# A nanobody against a DprA winged helix domain

The starting design was a 118-residue nanobody modelled against a DprA winged helix domain-containing protein from an unclassified Boseongicola. All structures and binding outcomes here are computer predictions, not measurements.

Target: MDALDALEIATAYLRAAAPEFTVKDFSMNTGLNLDLATVTLDALASIGALEAGVGKGWDRSYVIKNRPSQRHGSF

Starting nanobody: EVQLQESGGGLVQAGGSLRLSCAASGSIFGFIITGWYRQAPGKQREVVAVITRKGKRYYVDSVKGRFTISRDNAKNTVYLQMNSLKPEDTAVYYCNVESKDDILDFEWGKGTLVTVSS

Modelled complex:
């Protein structure tokens, strides 16, 4: 799995995720291993989509900082 | 503006099949349909299947081997073929569209109800 595909899967997960989640939560729902999950989530934090917490490894947490603009199909 | 329309939901017996469709219309330039999600009553919305820009397909473990996501770019439509349906697949199914320029900019569809009876 390349980095672009990992990023696209990560953003798909984040659209439905709880506002705060751990690397463990993310990995269980995406199938990405610890190393790839951490690199991917840290990349999203570096662009301001997430705020990284202080935990390590599987317990490292992230908060969704700016959930993207959404248009619901309801009228 | 982009508008999404999910269709293909309904009532089906366990073991049956349904094919969901998600069509985008309106100002669709710069957008791509990327995935299917579902939400059962009282539960959190979860990702079901994703198709990446490169065509890589991802599925949640509970549907692997039973569901297939596919995309028809000429029709600007994404499909979810659901086989061997189980009562636990009962949910409202949603698709989404995202901006090709900003992966953080996306929209949900209205959803289509799938009910699987035993």
């Amino acid at each position: 799995m390349d980095a672009l595909d990992a990023l696209e899967i990560a953003t798909a997960y984040l659209r439905a995720a709880a506002p705060e989640f751990t690397v463990k939560d993310f990995s269980m729902n995406t199938g990405l291993n610890l190393d790839l999950a951490t690199v991917t989530l840290d990349a999203l934090a570096s662009i301001g989509a997430l705020e990284a917490g202080v935990g390590k490894g599987w317990d490292r947490s992230y908060v969704i900082k700016n959930r993207p603009s959404q248009r619901h199909g309801s009228f | 503006e982009v508008q999404l329309q999910e269709s293909g939901g309904g009532l089906v017996q366990a073991g049956g099949s349904l094919r969901l469709s998600c069509a985008a219309s309106g100002s669709i330039f710069g957008f791509i349909i990327t995935g299917w999600y579902r939400q059962a009553p009282g539960k959190q919305r979860e990702v079901v299947a994703v198709i990446t820009r490169k065509g890589k397909r991802y599925y949640v473990d509970s549907v692997k081997g039973r569901f297939t996501i596919s995309r028809d770019n000429a029709k600007n439509t994404v499909y979810l073929q659901m086989n061997s349906l189980k009562p636990e697949d009962t949910a409202v199914y949603y698709c989404n569209v995202e901006s090709k320029d900003d992966i953080l900019d996306f929209e949900w569809g209205k959803g289509t109800l799938v009910t699987v009876s035993s």

Numbering runs sequentially along each chain and follows no antibody scheme. The nanobody lay along a helix near the target's N-terminus. Its CDR2 loop met target Asp5, Glu8 and Ile9, while framework Tyr37 rested on target Ala12, Arg15 and Ala16. CDR3 also covered target Arg15 and reached toward the C-terminal tail. Each new design was built on the working design, the best so far, and compared with it.

## CDR2 and the target helix

The first design combined Ile33Tyr and Tyr58Arg. Binder Ile33 had no stable contact, while Tyr58 touched target Ile9 and Thr30 and hydrogen-bonded to the Asn29 backbone. Together, the substitutions were a predicted improvement for binding, and this became the working design. Tyr33 made no lasting contact and Arg58 kept only Ile9, but the binder shifted, bringing its Val50 and Thr52 against Ile9 too. That closer fit may explain the gain.

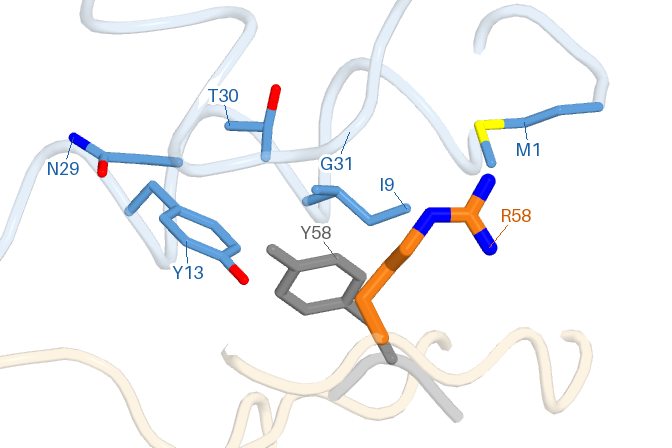
Tyr58Arg near target Ile9, Asn29 and Thr30, with the old side chain gray, the new one orange and target residues blue. Dashes in these pictures mark polar contacts in a single prediction; a bond that most other predictions lack is treated as absent in the text.

Val50Lys came next, with Leu104Tyr. Binder Val50 sat against target Ile9, Ala12 and Tyr13, and Leu104 grazed target Arg67. This binder was predicted to fall far short of the working design. It had no reliable placement, plausibly because lysine brought a charge into a nonpolar patch.

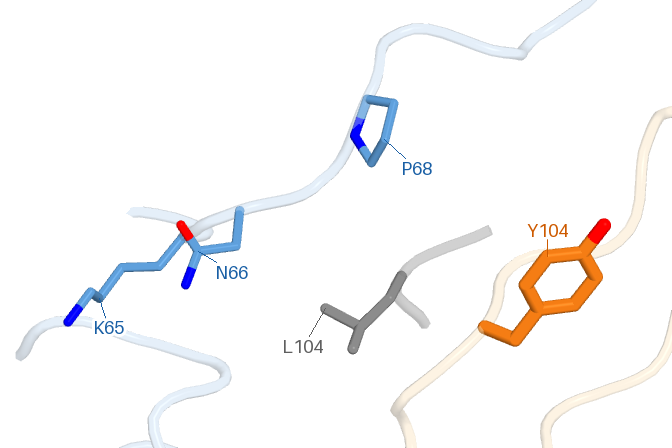
Leu104Tyr laid onto the earlier pose, near target Lys65, Asn66 and Pro68.

Val50Ile changed the same position, alongside Arg53Asn. Binder Arg53 held target Glu8 through packing, a salt bridge and a backbone hydrogen bond. The prediction was for a much worse binder, with no dependable pose. Isoleucine is only one carbon larger than valine, so either the patch was tight or asparagine suited Glu8 poorly.

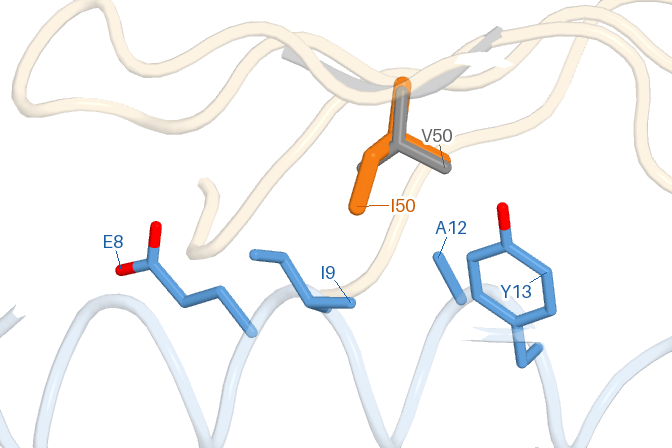
Val50Ile laid onto the earlier pose, beside target Ile9, Ala12 and Tyr13.

Arg53His again replaced the partner of target Glu8, while Glu98Lys changed a CDR3 residue that brushed target Arg15. In the model, the pair appeared to impair binding severely. No convincing complex formed. Lysine may have been repelled by Arg15, though histidine could also have been responsible.

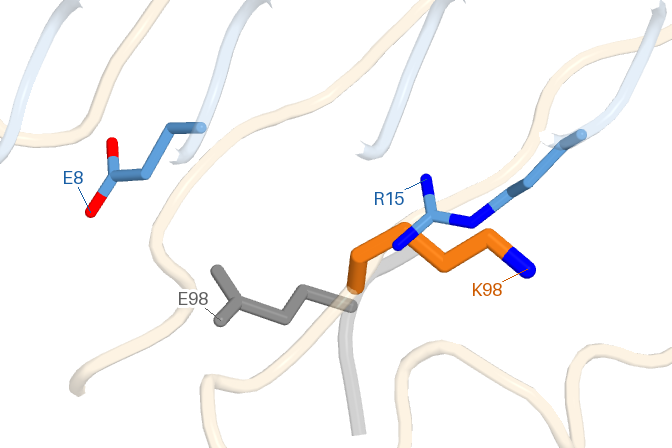
Glu98Lys laid onto the earlier pose, near target Glu8 and Arg15.

Another design joined Val50Met, Lys54His, Glu98Arg and Phe106Tyr. Binder Val50 filled the nonpolar patch, Lys54 touched target Asp5 and paired with Asp2, and Glu98 and Phe106 lay by target Arg15. The variant was expected to bind far worse, and its position was unresolved. Crowding at 50, a lost salt bridge and a positive charge near Arg15 were all possible causes.

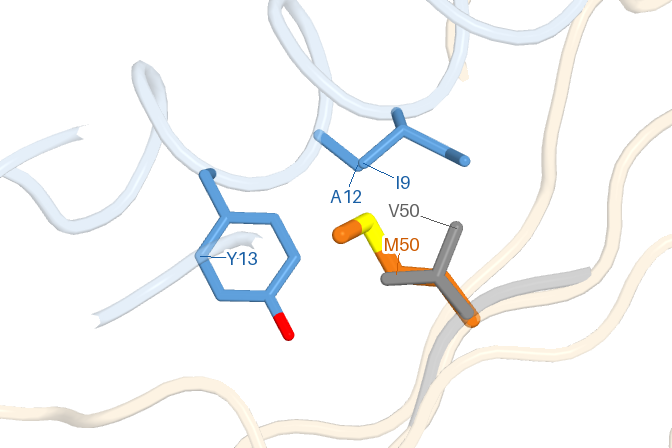
Val50Met laid onto the earlier pose, beside target Ile9, Ala12 and Tyr13.

Arg53Lys kept a positive charge facing target Glu8, and Asn96Val replaced a residue at the edge of target Arg15. Computationally, this seemed to hurt binding badly, leaving no trustworthy pose. Lysine may not have fitted as arginine did, or valine may have removed a useful polar group.

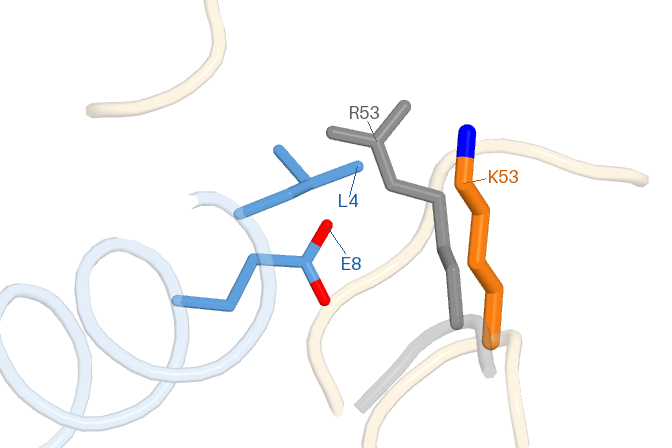
Arg53Lys laid onto the earlier pose, near target Leu4 and Glu8.

Arg53His returned with Lys54Gln, replacing the residues that formed salt bridges with target Glu8 and Asp2. Introduced together, they were a large predicted setback. The binder found no clear position, perhaps because CDR2 had lost too much positive charge opposite an acidic surface.

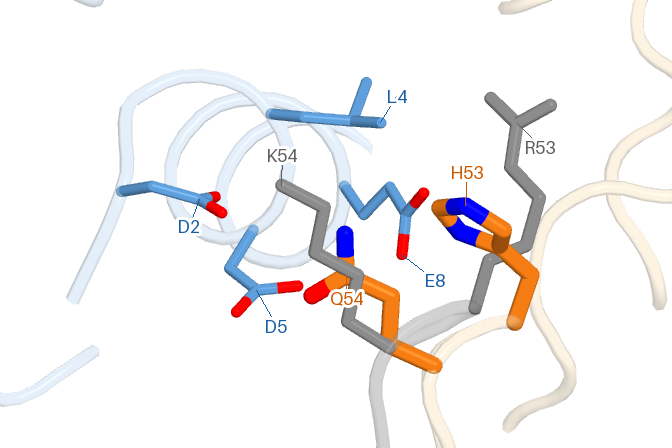
Arg53His and Lys54Gln near target Asp2, Leu4, Asp5 and Glu8.

## Around target Arg15 and Ile9

The working design still carried only Ile33Tyr and Tyr58Arg when it received Val97Tyr and Asp105Phe. Binder Val97 skimmed target Arg15, and Asp105 had no regular partner. The new binder roughly matched the working design in predicted binding and was not kept. In a shifted pose, Tyr97 made no persistent contact, Phe105 touched target Ser69, and Asn96 hydrogen-bonded to target Arg15. Both positions apparently had room for a ring without profiting from one.

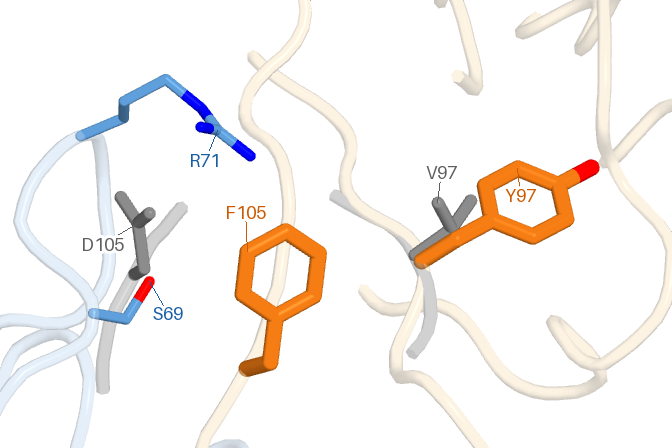
Asp105Phe and Val97Tyr near target Ser69 and Arg71, with the old binder laid onto the new pose.

Lys56Val was then paired with Phe106Glu. Binder Lys56 leaned on target Asp5, and Phe106 on target Arg15. By prediction this was probably a neutral change, and it was set aside. Val56 still touched Asp5, while Glu106 formed a salt bridge with Arg15 and a hydrogen bond to the target's Ser69 backbone. Losing a positive charge near Asp5 may have offset those gains.

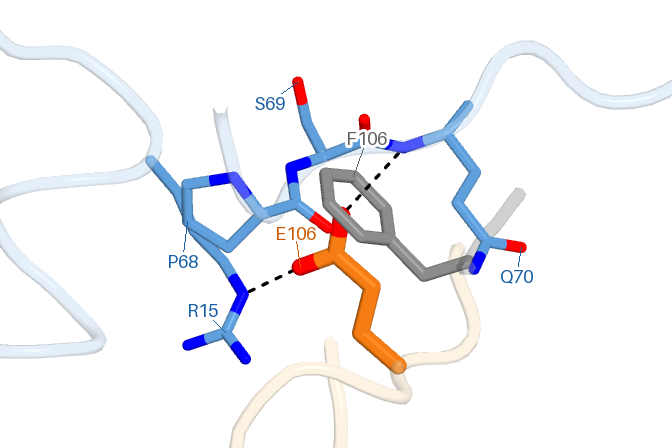
Phe106Glu near target Arg15, Pro68 and Ser69, with the old binder laid onto the new pose.

Arg58Tyr restored the original residue where arginine touched target Ile9, and Asn96Ser shortened a side chain bordering target Arg15. The pair appeared to weaken predicted binding and was dropped. Tyr58 regained target Asn29 and Thr30, and Ser96 hydrogen-bonded to Arg15, but binder Val50 lost Ile9. Packing there may have mattered more than the added hydrogen bonds.

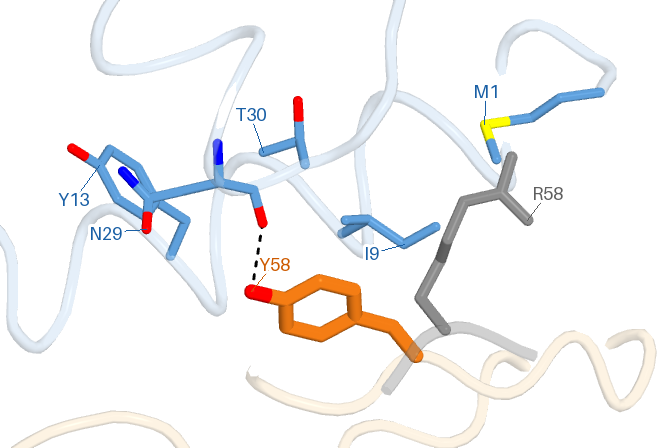
Arg58Tyr near target Ile9, Asn29 and Thr30.

Arg53Ser and Phe106Asp replaced the arginine paired with target Glu8 and the ring lying on target Arg15. This variant was predicted to bind better and became the working design. Ser53 hydrogen-bonded to Glu8 and kept the backbone bond. Asp106 made a salt bridge with Arg15 and bonded to the target's Ser69 backbone, while binder Asn96 and Glu98 gained hydrogen bonds to target Arg15 and Thr11, respectively. This polar network probably helped, although neither substitution was tested alone. Evidently position 53 did not require a salt bridge.

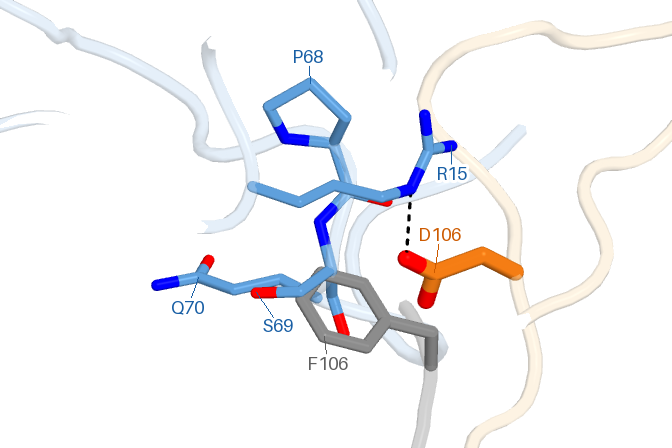
Phe106Asp near target Arg15, Pro68 and Ser69, with the old binder laid onto the new pose.

The next design combined Arg58Tyr, Asn96Gln, Glu98Trp and Asp105Asn. Binder Arg58 touched target Ile9 and the Thr30 backbone, Asn96 and Glu98 bonded to target Arg15, and Asp105 grazed Arg15 and target Pro68. The set seemed to hurt modelled binding greatly, and no credible pose emerged. Larger side chains at 96 and 98 may have crowded Arg15, though tyrosine at 58 had also accompanied an earlier decline.

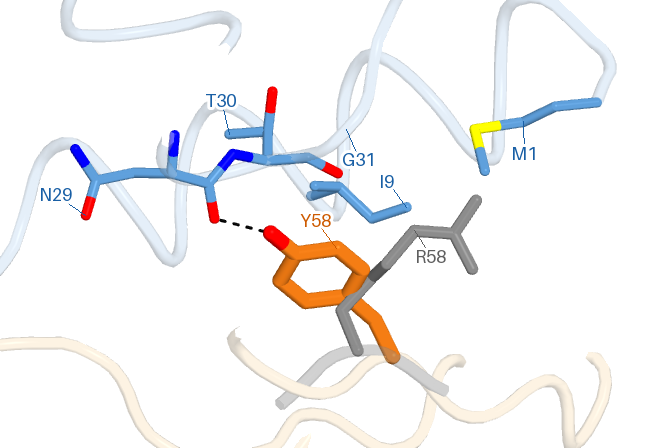
Arg58Tyr near target Ile9, Asn29 and Thr30.

## CDR3, the target's tail and the acidic edge

Ile103Gln was tried with Asp106Ser. Binder Ile103 lay against target Leu7, Thr11 and Ile47 and bonded to Arg15 through its backbone, while Asp106 linked target Arg15 and Ser69. These substitutions were a major setback for predicted binding. The binder could not be placed with confidence. Serine could not supply aspartate's salt bridge, a plausible cause, but glutamine's share was unknown.

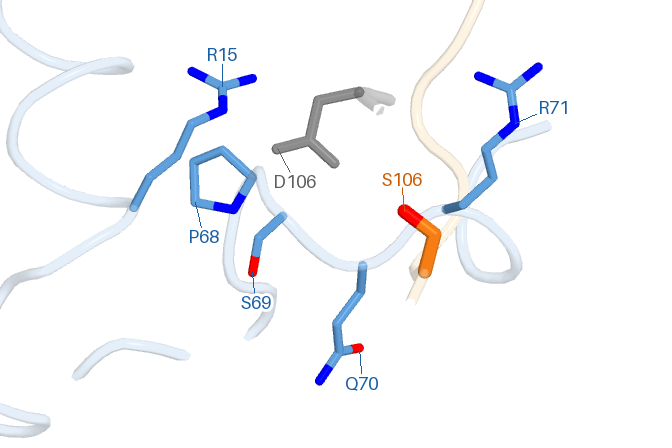
Asp106Ser laid onto the earlier pose, near target Arg15, Ser69 and Gln70.

Glu98Gly removed a side chain bonded to target Thr11 and Arg15, and Leu104Asp replaced one resting on target Ala49 and Pro68. The resulting binder was computed to be about level with the working design, which was retained. Gly98 only brushed Arg15, and Asp104 had no consistent partner. The pose shifted and binder Tyr33 settled on target Glu8, Thr11 and Ala12, perhaps compensating for the losses.

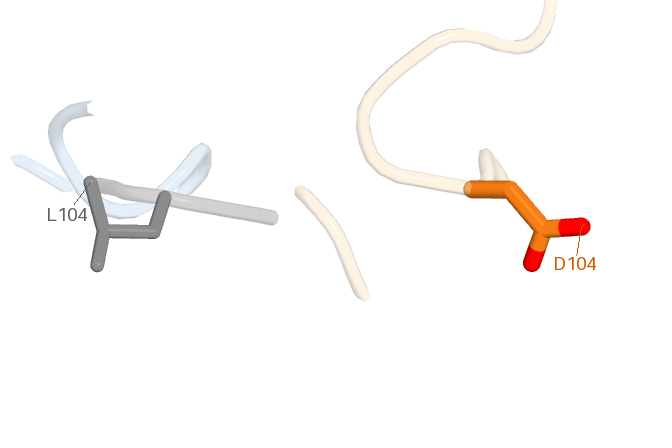
Leu104Asp with the old binder laid onto the new pose and no target residue close enough to draw.

Phe31Trp, Ile32Gly, Lys100Arg and Ile103Met were introduced together. Binder Phe31 and Lys100 had no stable contacts, Ile32 touched target Glu8, and Ile103 sat on target Leu7, Thr11 and Ile47. The model indicated a probably better binder, which became the working design. Trp31 and Met103 made no lasting contact, while Gly32 and Arg100 only grazed target Glu8 and Arg71, respectively. The gain therefore seemed indirect: the binder moved, its Tyr33 packed against target Glu8 and Thr11, and its Glu1 paired with target Arg71.

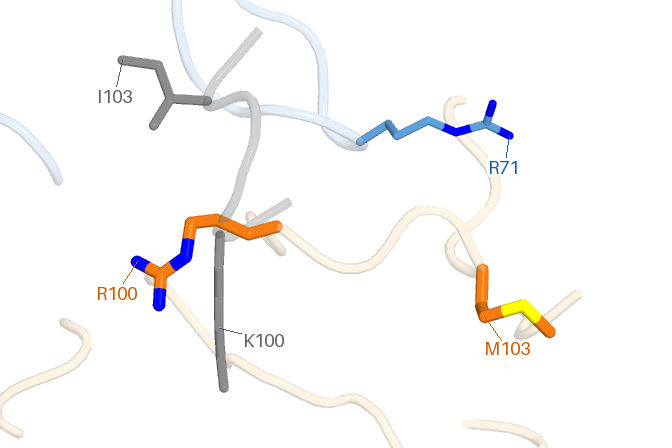
Ile103Met and Lys100Arg near target Arg71, with the old binder laid onto the new pose.

Lys54Ser was combined with Arg57Ile. Binder Lys54 touched target Asp5 and formed a salt bridge with Asp2, whereas Arg57 had no regular contact. The pair appeared to impair binding in the model and was not adopted. Ser54 hydrogen-bonded to Asp5 but lost Asp2, and Ile57 stayed out of contact. Removing positive charge from this acidic edge was the likely cost.

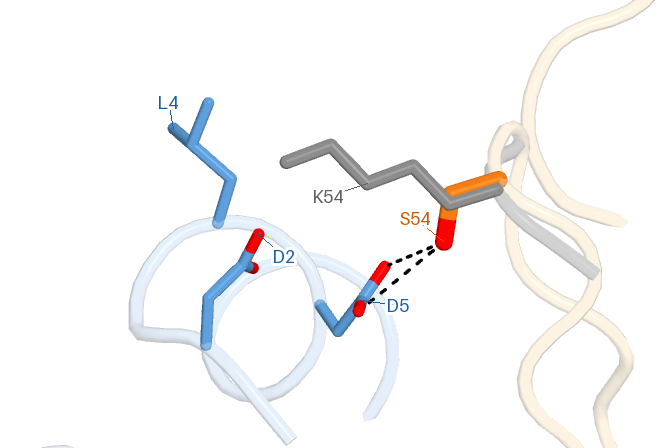
Lys54Ser near target Asp2, Leu4 and Asp5.

Met103Val replaced a residue with no stable contact, and Asp105Ala changed one whose backbone bonded to target Gln70. The variant was expected to bind about as well, so the working design stayed. Val103 found no partner, and Ala105 kept the backbone bond, although binder Asp106 lost hydrogen bonds to target Arg15 and Arg71. Neither replaced side chain seemed important in this pose.

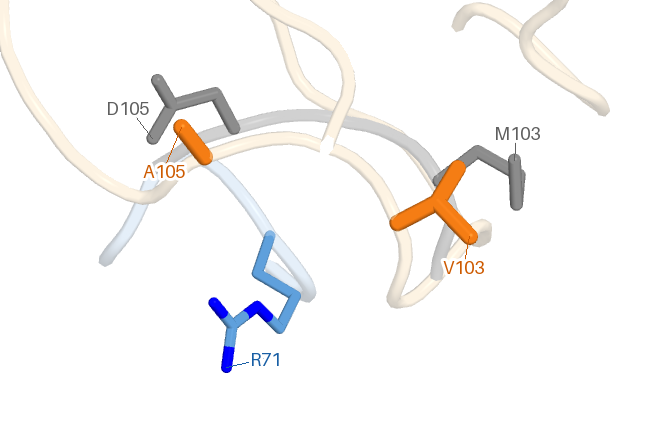
Asp105Ala and Met103Val near target Arg71.

## What the target wants from a binder

The best design carried Phe31Trp, Ile32Gly, Ile33Tyr, Arg53Ser, Tyr58Arg, Lys100Arg, Ile103Met and Phe106Asp. It was predicted to bind far better than the start, with moderate confidence in the modelled interface.

Final nanobody: EVQLQESGGGLVQAGGSLRLSCAASGSIFGWGYTGWYRQAPGKQREVVAVITSKGKRRYVDSVKGRFTISRDNAKNTVYLQMNSLKPEDTAVYYCNVESRDDMLDDEWGKGTLVTVSS

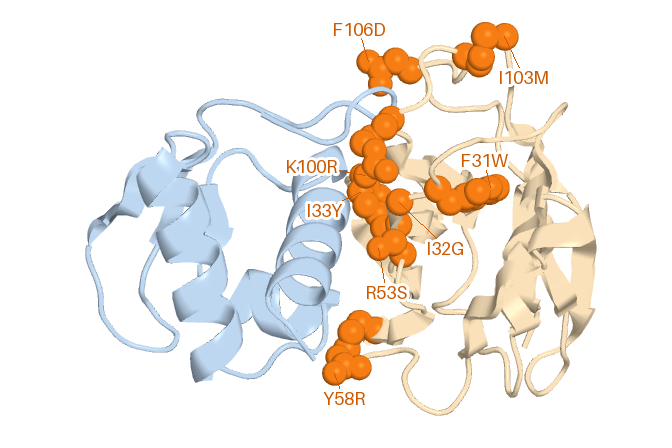
The final complex, with the target pale blue, the binder pale orange and side chains that differ from the start as orange spheres.

The predictions favored close packing along the target helix, with binder Tyr33, Tyr37 and a small nonpolar Val50 around target Ala12, and Arg58 against target Ile9. At the acidic end, they favored binder Thr52 hydrogen-bonding to Asp5, Ser53 to Glu8, and a positive Lys54 facing Asp2. Target Arg15 was best served by the polar Asn96 and the short, acidic Asp106, while CDR3 backbone bonds held target Gln70 and Arg71. Binder positions 97, 104 and 105 seemed more permissive.

The predictions disfavored designs with larger residues at binder position 50, asparagine, histidine or lysine at 53, positive or bulky residues at 98, or any replacement tried for Lys54 or Asn96. Because the substitutions always came in groups, each of these preferences remains an inference.